Minibinder design against a Streptomyces DUF4365 domain-containing protein

Target sequence: LPPPPSTERAAPPPRRMGPAFSFTLDNEHLAKLARTPVSVHKILVVMLVPRSQDDWLRASHDRLDLRHCCYWINLAGHPITGRHRTNVRIPTSRIFDDHALCEIMTRVGTGGRP

Starting binder sequence: EEEEVEEEVVEISADDDDDEDKPIKLTPWKQKNDDDEYYFVIIIEINKKTSASASLKKKLFAAIKDFVKKYRESQ

Co-folded model of the target and the binder:
Amino acid sequence: LPPPPSTERAAPPPRRMGPAFSFTLDNEHLAKLARTPVSVHKILVVMLVPRSQDDWLRASHDRLDLRHCCYWINLAGHPITGRHRTNVRIPTSRIFDDHALCEIMTRVGTGGRP
Amino acid sequence: EEEEVEEEVVEISADDDDDEDKPIKLTPWKQKNDDDEYYFVIIIEINKKTSASASLKKKLFAAIKDFVKKYRESQ
């Protein structure tokens, strides 16, 4: 639903990312992500998008851009806190791209964890 | 977060080729925070028998683009 109409500071600032951001996750999802040991590994990918949904995708003649960035984390062993949801910290150094995917799958394929 | 909690599982494979390579499973959803910001969230399930081929990586990121497009249109 739209927020109250207030537009004085409507220009969204660029997201100034520190070393991590907090993301609130339903405990049912976290339980699946936190299980150890497992035979099927799971990672969480969170994509930060602009406030305006019209800005999520930018098309040009050359490409379709997704804004802004995907981040990932392995939450195996993460404690569940609270009753329904848990805040998890996602490092901004863990950018999810094709290189990250390859590294993750290699670790899993050699018996490691993502 | 209210009435449209539909989670769809999408499976992605390099090719539907020679082996029964385990696909990567994607469970995507759109999540809204308290301050009306949206996040796209994906649980990716990776089996140790799945190899990272160029075609698999290409399909994965194409699927992410399709998720974003789909959820943008489904407001």

The site combined the target strand from His41 to Leu48 with a neighboring patch that included Phe96, Leu101 and Met105. In the starting model, binder residues 40 to 46 paired with that strand through backbone hydrogen bonds, while a binder helix reached from the patch to target Trp56 and Leu57. All structures and outcomes here were computed predictions, not laboratory measurements.

Round 1. Mutating aspartate 36 to arginine and alanine 52 to lysine made the design rank far worse than the start. Binder Asp36 had made no stable contact, while Ala52 had rested on target Met105. A long, charged lysine may have fitted poorly there, but the variant could not be placed confidently.

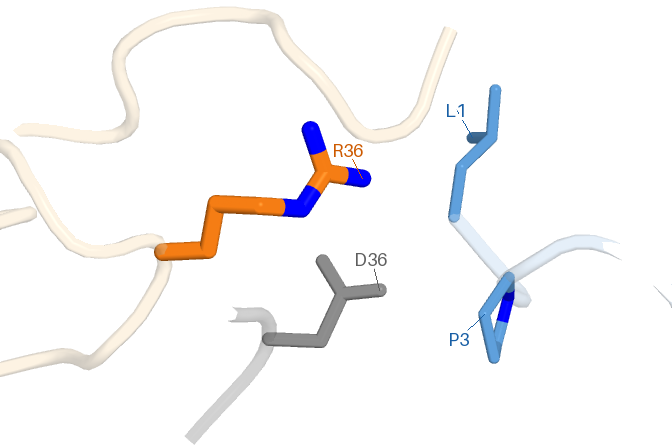
Aspartate 36 to arginine, overlaid on the earlier pose near target Leu1 and Pro3, with the old side chain gray, the new one orange and target residues blue. Each close-up shows one of several predicted models, with close polar atoms joined by dashes; the discussion ignores those that don't recur across predictions.

Round 2. With phenylalanine 40 to leucine and isoleucine 44 to threonine, the modelled interface deteriorated sharply. Both binder positions kept their backbone hydrogen bonds, but Leu40 traded packing on target Met47 for Val49 and Trp56. The smaller, polar Thr44 lost the isoleucine's hydrophobic contacts with target Ile43, Val45 and Phe96, and the binder shifted.

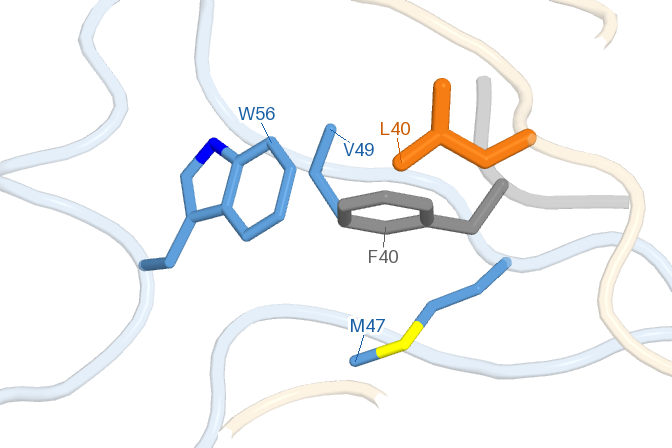
Phenylalanine 40 to leucine, with target Met47, Val49 and Trp56.

Round 3. Isoleucine 44 to leucine, paired with phenylalanine 61 to leucine, was predicted to diminish binding greatly. Binder Leu44 still reached target Phe96 but no longer packed against Ile43 or Val45. Binder Leu61 lost the ring's contacts with target Phe96, Asp97 and Asp98. Both replacements were hydrophobic, so shape and reach probably mattered.

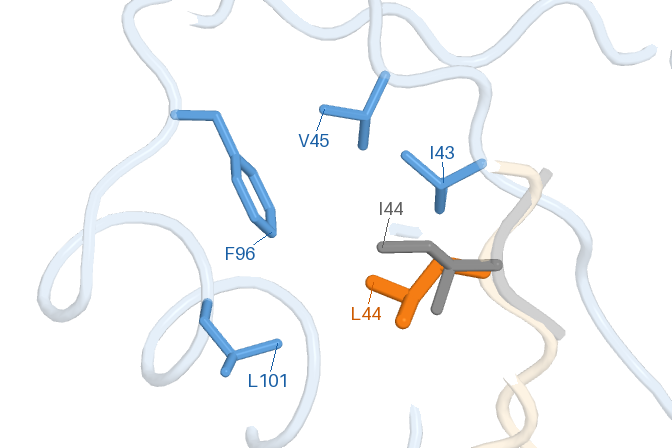
Isoleucine 44 to leucine, with target Ile43, Val45, Phe96 and Leu101.

Round 4. The variant carrying tyrosine 39 to leucine and isoleucine 42 to threonine ranked much lower. Binder Leu39 retained the tyrosine's contacts with target Phe23, Val46 and Leu48 and added Phe21, while Thr42 kept the backbone bond to target Val45. These local contacts did not explain the drop, although the pose moved and binder Ile24 left target Met105.

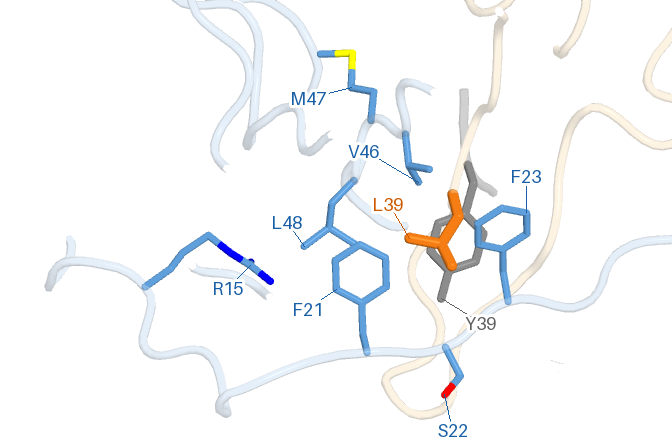
Tyrosine 39 to leucine, with target Phe21, Phe23, Val46 and Leu48.

Round 5. Changing glutamate 2 to isoleucine and glutamate 7 to tyrosine gave a far worse ranking. Binder Glu2 had no lasting contact, whereas Glu7 had hydrogen-bonded to target His29. Removing that carboxylate was a plausible cause, but no reliable pose emerged to show it.

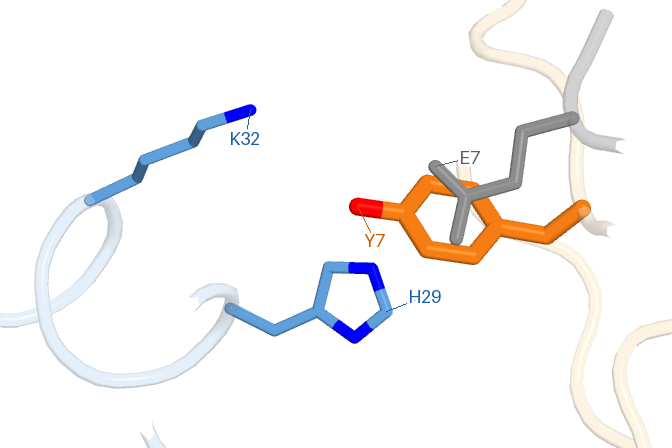
Glutamate 7 to tyrosine, overlaid on the earlier pose beside target His29 and Lys32.

Round 6. Isoleucine 44 to tyrosine and alanine 52 to glutamine together brought a steep fall in predicted binding. The binder's placement became uncertain. Both mutations put larger, more polar groups where nonpolar ones had met the target, at Ile43, Val45 and Phe96 for the first and Met105 for the second.

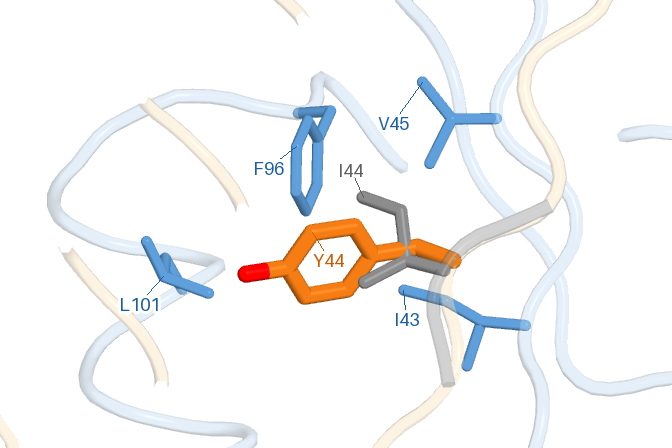
Isoleucine 44 to tyrosine, with target Ile43, Val45, Phe96 and Leu101.

Round 7. With lysine 57 to arginine and lysine 65 to arginine, the design ranked better and became the current lead. On the binder helix, Lys57 had packed against target Leu101; Arg57 also reached Asp98 and Cys102 and formed a salt bridge with Asp98. Binder Arg65 added target Leu64 to the lysine's contact with Leu66. Arginine's longer reach and broad charged group may have helped at either position.

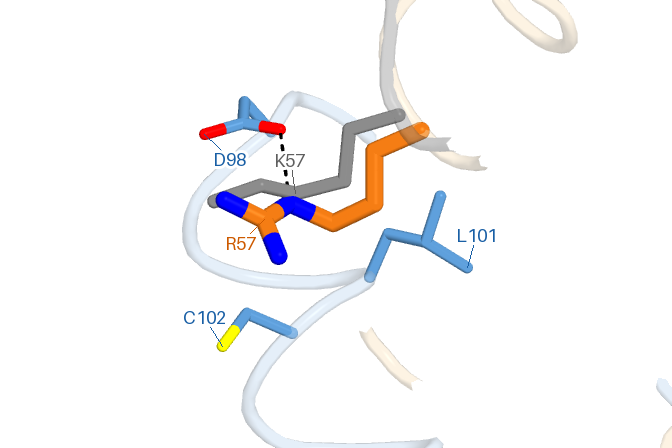
Lysine 57 to arginine, with target Asp98, Leu101 and Cys102.

Round 8. Isoleucine 42 to arginine, with isoleucine 44 to asparagine, ranked far below the current lead. These binder residues had made backbone bonds to target Val45 and Ile43, and the variant had no dependable pose. Polar replacements probably suited this hydrophobic stretch poorly, and asparagine also tends to disfavor strands.

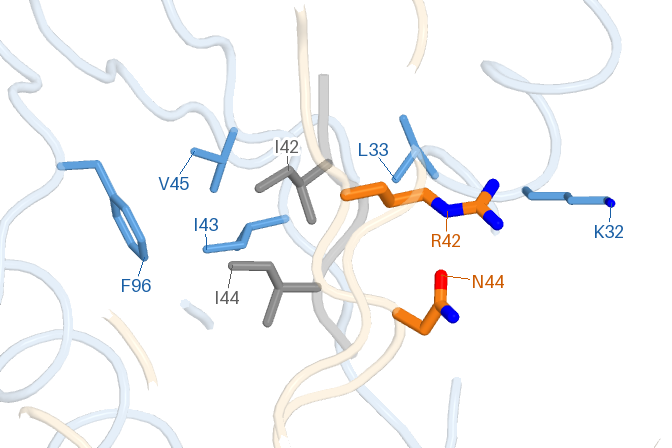
Isoleucine 42 to arginine and isoleucine 44 to asparagine, with target Leu33, Ile43, Val45 and Phe96.

Round 9. The modelled interface improved with lysine 48 to proline and lysine 69 to aspartate, and both were carried forward. Binder Lys48 had only grazed target Val108 and Gly109, whereas Pro48 sat against Val108 and may have stiffened its loop. Binder Asp69 gave up the lysine's contact with target Leu57. Elsewhere, binder Tyr38 gained a backbone bond to target Val49, extending the strand pairing.

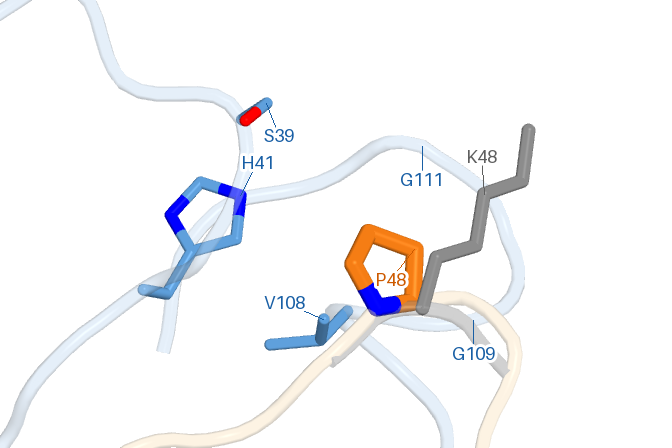
Lysine 48 to proline, with target Ser39, His41, Val108 and Gly109.

Round 10. Glutamate 2 to isoleucine and aspartate 35 to asparagine left the ranking essentially unchanged, so the current lead stayed. Neither binder loop position had held a steady contact before. Ile2 now touched target Arg85 and Asn35 made a backbone hydrogen bond to target Arg51, without any evident net benefit.

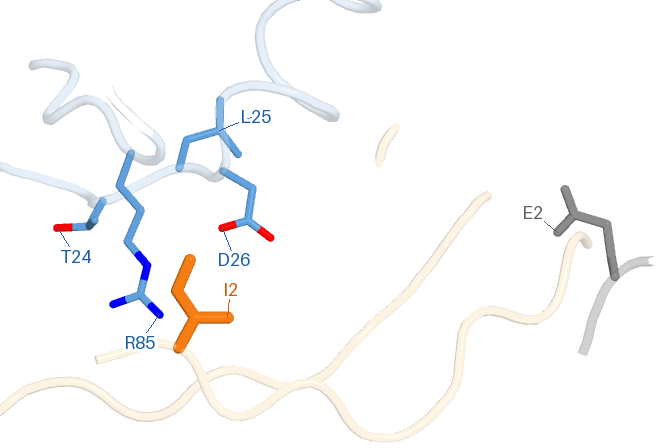
Glutamate 2 to isoleucine, with the old binder overlaid on the new pose near target Thr24, Asp26 and Arg85.

Round 11. Mutating valine 41 to histidine and valine 68 to tyrosine was predicted to diminish binding severely. Binder Val41 had nestled against target Phe23 and Leu44, and Val68 against Met47. Bulky, partly polar rings may have crowded these spots, though the pose was too uncertain to tell.

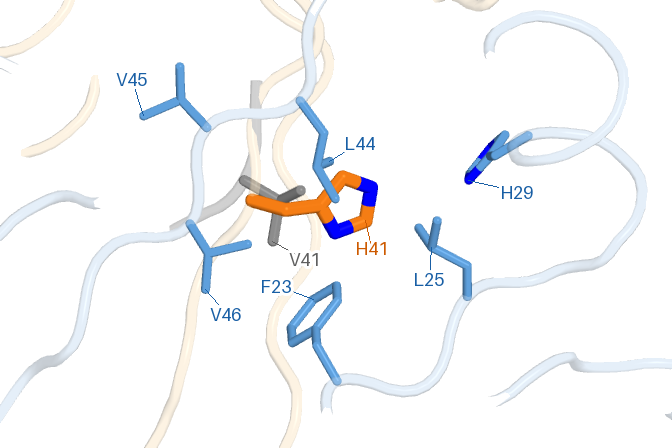
Valine 41 to histidine, with target Phe23, Leu25, Leu44 and Val46.

Round 12. Tryptophan 29 to valine plus alanine 52 to isoleucine ranked much worse. Binder Trp29 had lain against target His29, and Ala52 against Met105. With no trustworthy pose, the lost ring and the added bulk were both possible causes.

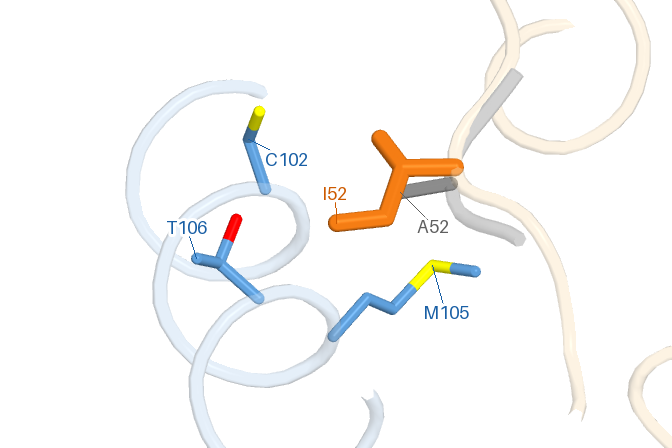
Alanine 52 to isoleucine, with target Cys102, Met105 and Thr106.

Round 13. The modelled interface deteriorated badly with glutamate 45 to histidine and phenylalanine 61 to leucine. Binder His45 packed on target Lys42 as the glutamate had, though without its complementary charge. Binder Leu61 kept only target Asp98, losing Phe96, Asp97 and Leu101. As in round 3, leucine covered less than the aromatic ring.

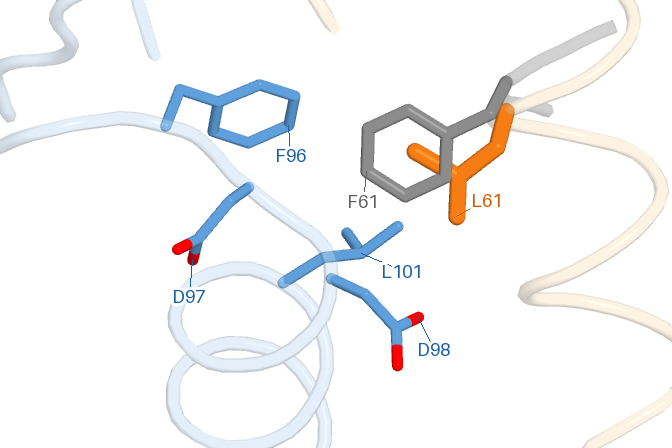
Phenylalanine 61 to leucine, with target Phe96, Asp97, Asp98 and Leu101.

Round 14. With alanine 52 to glycine and arginine 57 to glutamate, the design ranked far lower. Lacking a methyl group, binder Gly52 lost target Met105. Binder Glu57 merely brushed target Cys102, forfeiting the packing on Leu101 and the salt bridge to Asp98, which its negative charge would be expected to repel.

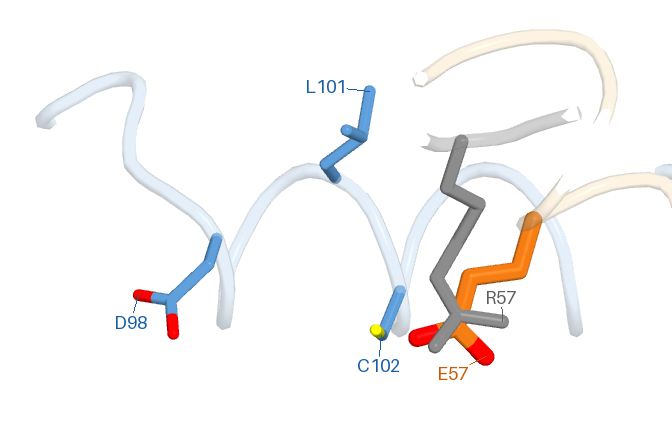
Arginine 57 to glutamate, with target Asp98, Leu101 and Cys102.

Round 15. Isoleucine 44 to glutamate and phenylalanine 61 to isoleucine caused a large drop in predicted binding. Both original binder residues had packed on target Phe96, and the variant could not be positioned with confidence. Burying a charge while removing the nearby ring probably disrupted that hydrophobic cluster.

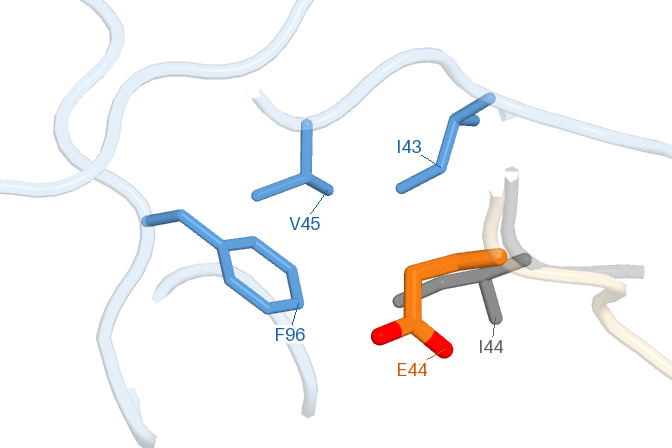
Isoleucine 44 to glutamate, with target Ile43, Val45 and Phe96.

Round 16. Glutamate 2 to isoleucine and glutamate 4 to isoleucine were predicted to boost binding, and both were kept. Neither glutamate had engaged the target steadily. Binder Ile2 packed on target Thr24 and Arg85, and Ile4 on Asp26, where removing a like charge may have helped. Round 10 hinted that Ile2 was insufficient without Ile4, but neither was tested alone.

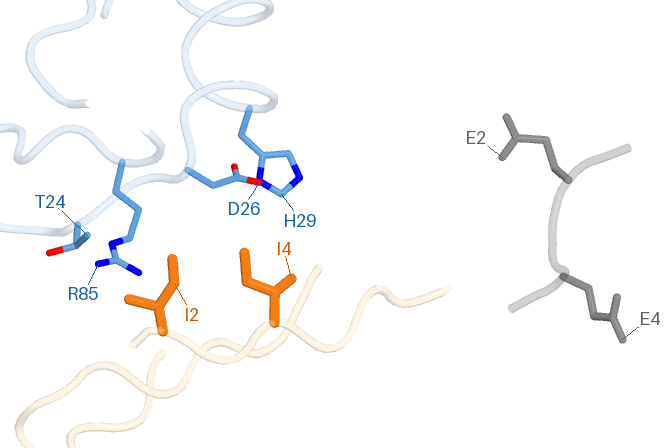
Glutamate 2 to isoleucine and glutamate 4 to isoleucine, with the old binder overlaid on the new pose near target Thr24, Asp26 and Arg85.

The round 16 design was the best overall, ranking far above the start with a confidently predicted interface. It carried Ile2, Ile4, Pro48, Arg57, Arg65 and Asp69.

Final binder sequence: EIEIVEEEVVEISADDDDDEDKPIKLTPWKQKNDDDEYYFVIIIEINPKTSASASLRKKLFAAIRDFVDKYRESQ

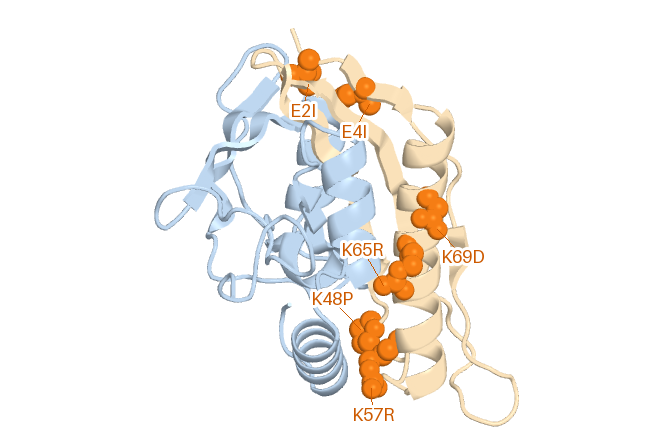
The final complex, with the target pale blue, the binder pale orange and side chains that differ from the start as orange spheres.

Because mutations came in pairs, preferences at single positions remain inferences. The predictions favored a binder strand paired with target His41 to Val49, with hydrophobic side chains on both faces: Tyr39 and Val41 toward target Phe23, Phe40 on Met47, and Ile44 on Ile43, Val45 and Phe96. Every variant that replaced binder Ile44 ranked far worse, even with leucine. The same held for binder Phe61, whose ring covered target Phe96 and Leu101, and for Ala52, whose methyl group met Met105.

Around this core, the predictions favored binder arginine at 57 opposite target Asp98, proline at 48 against Val108, and isoleucines at 2 and 4 near Thr24 and Asp26. They argued against polar or charged residues at the strand's hydrophobic positions, aliphatic replacements at 61, anything larger or smaller than alanine at 52, and a negative charge facing target Asp98.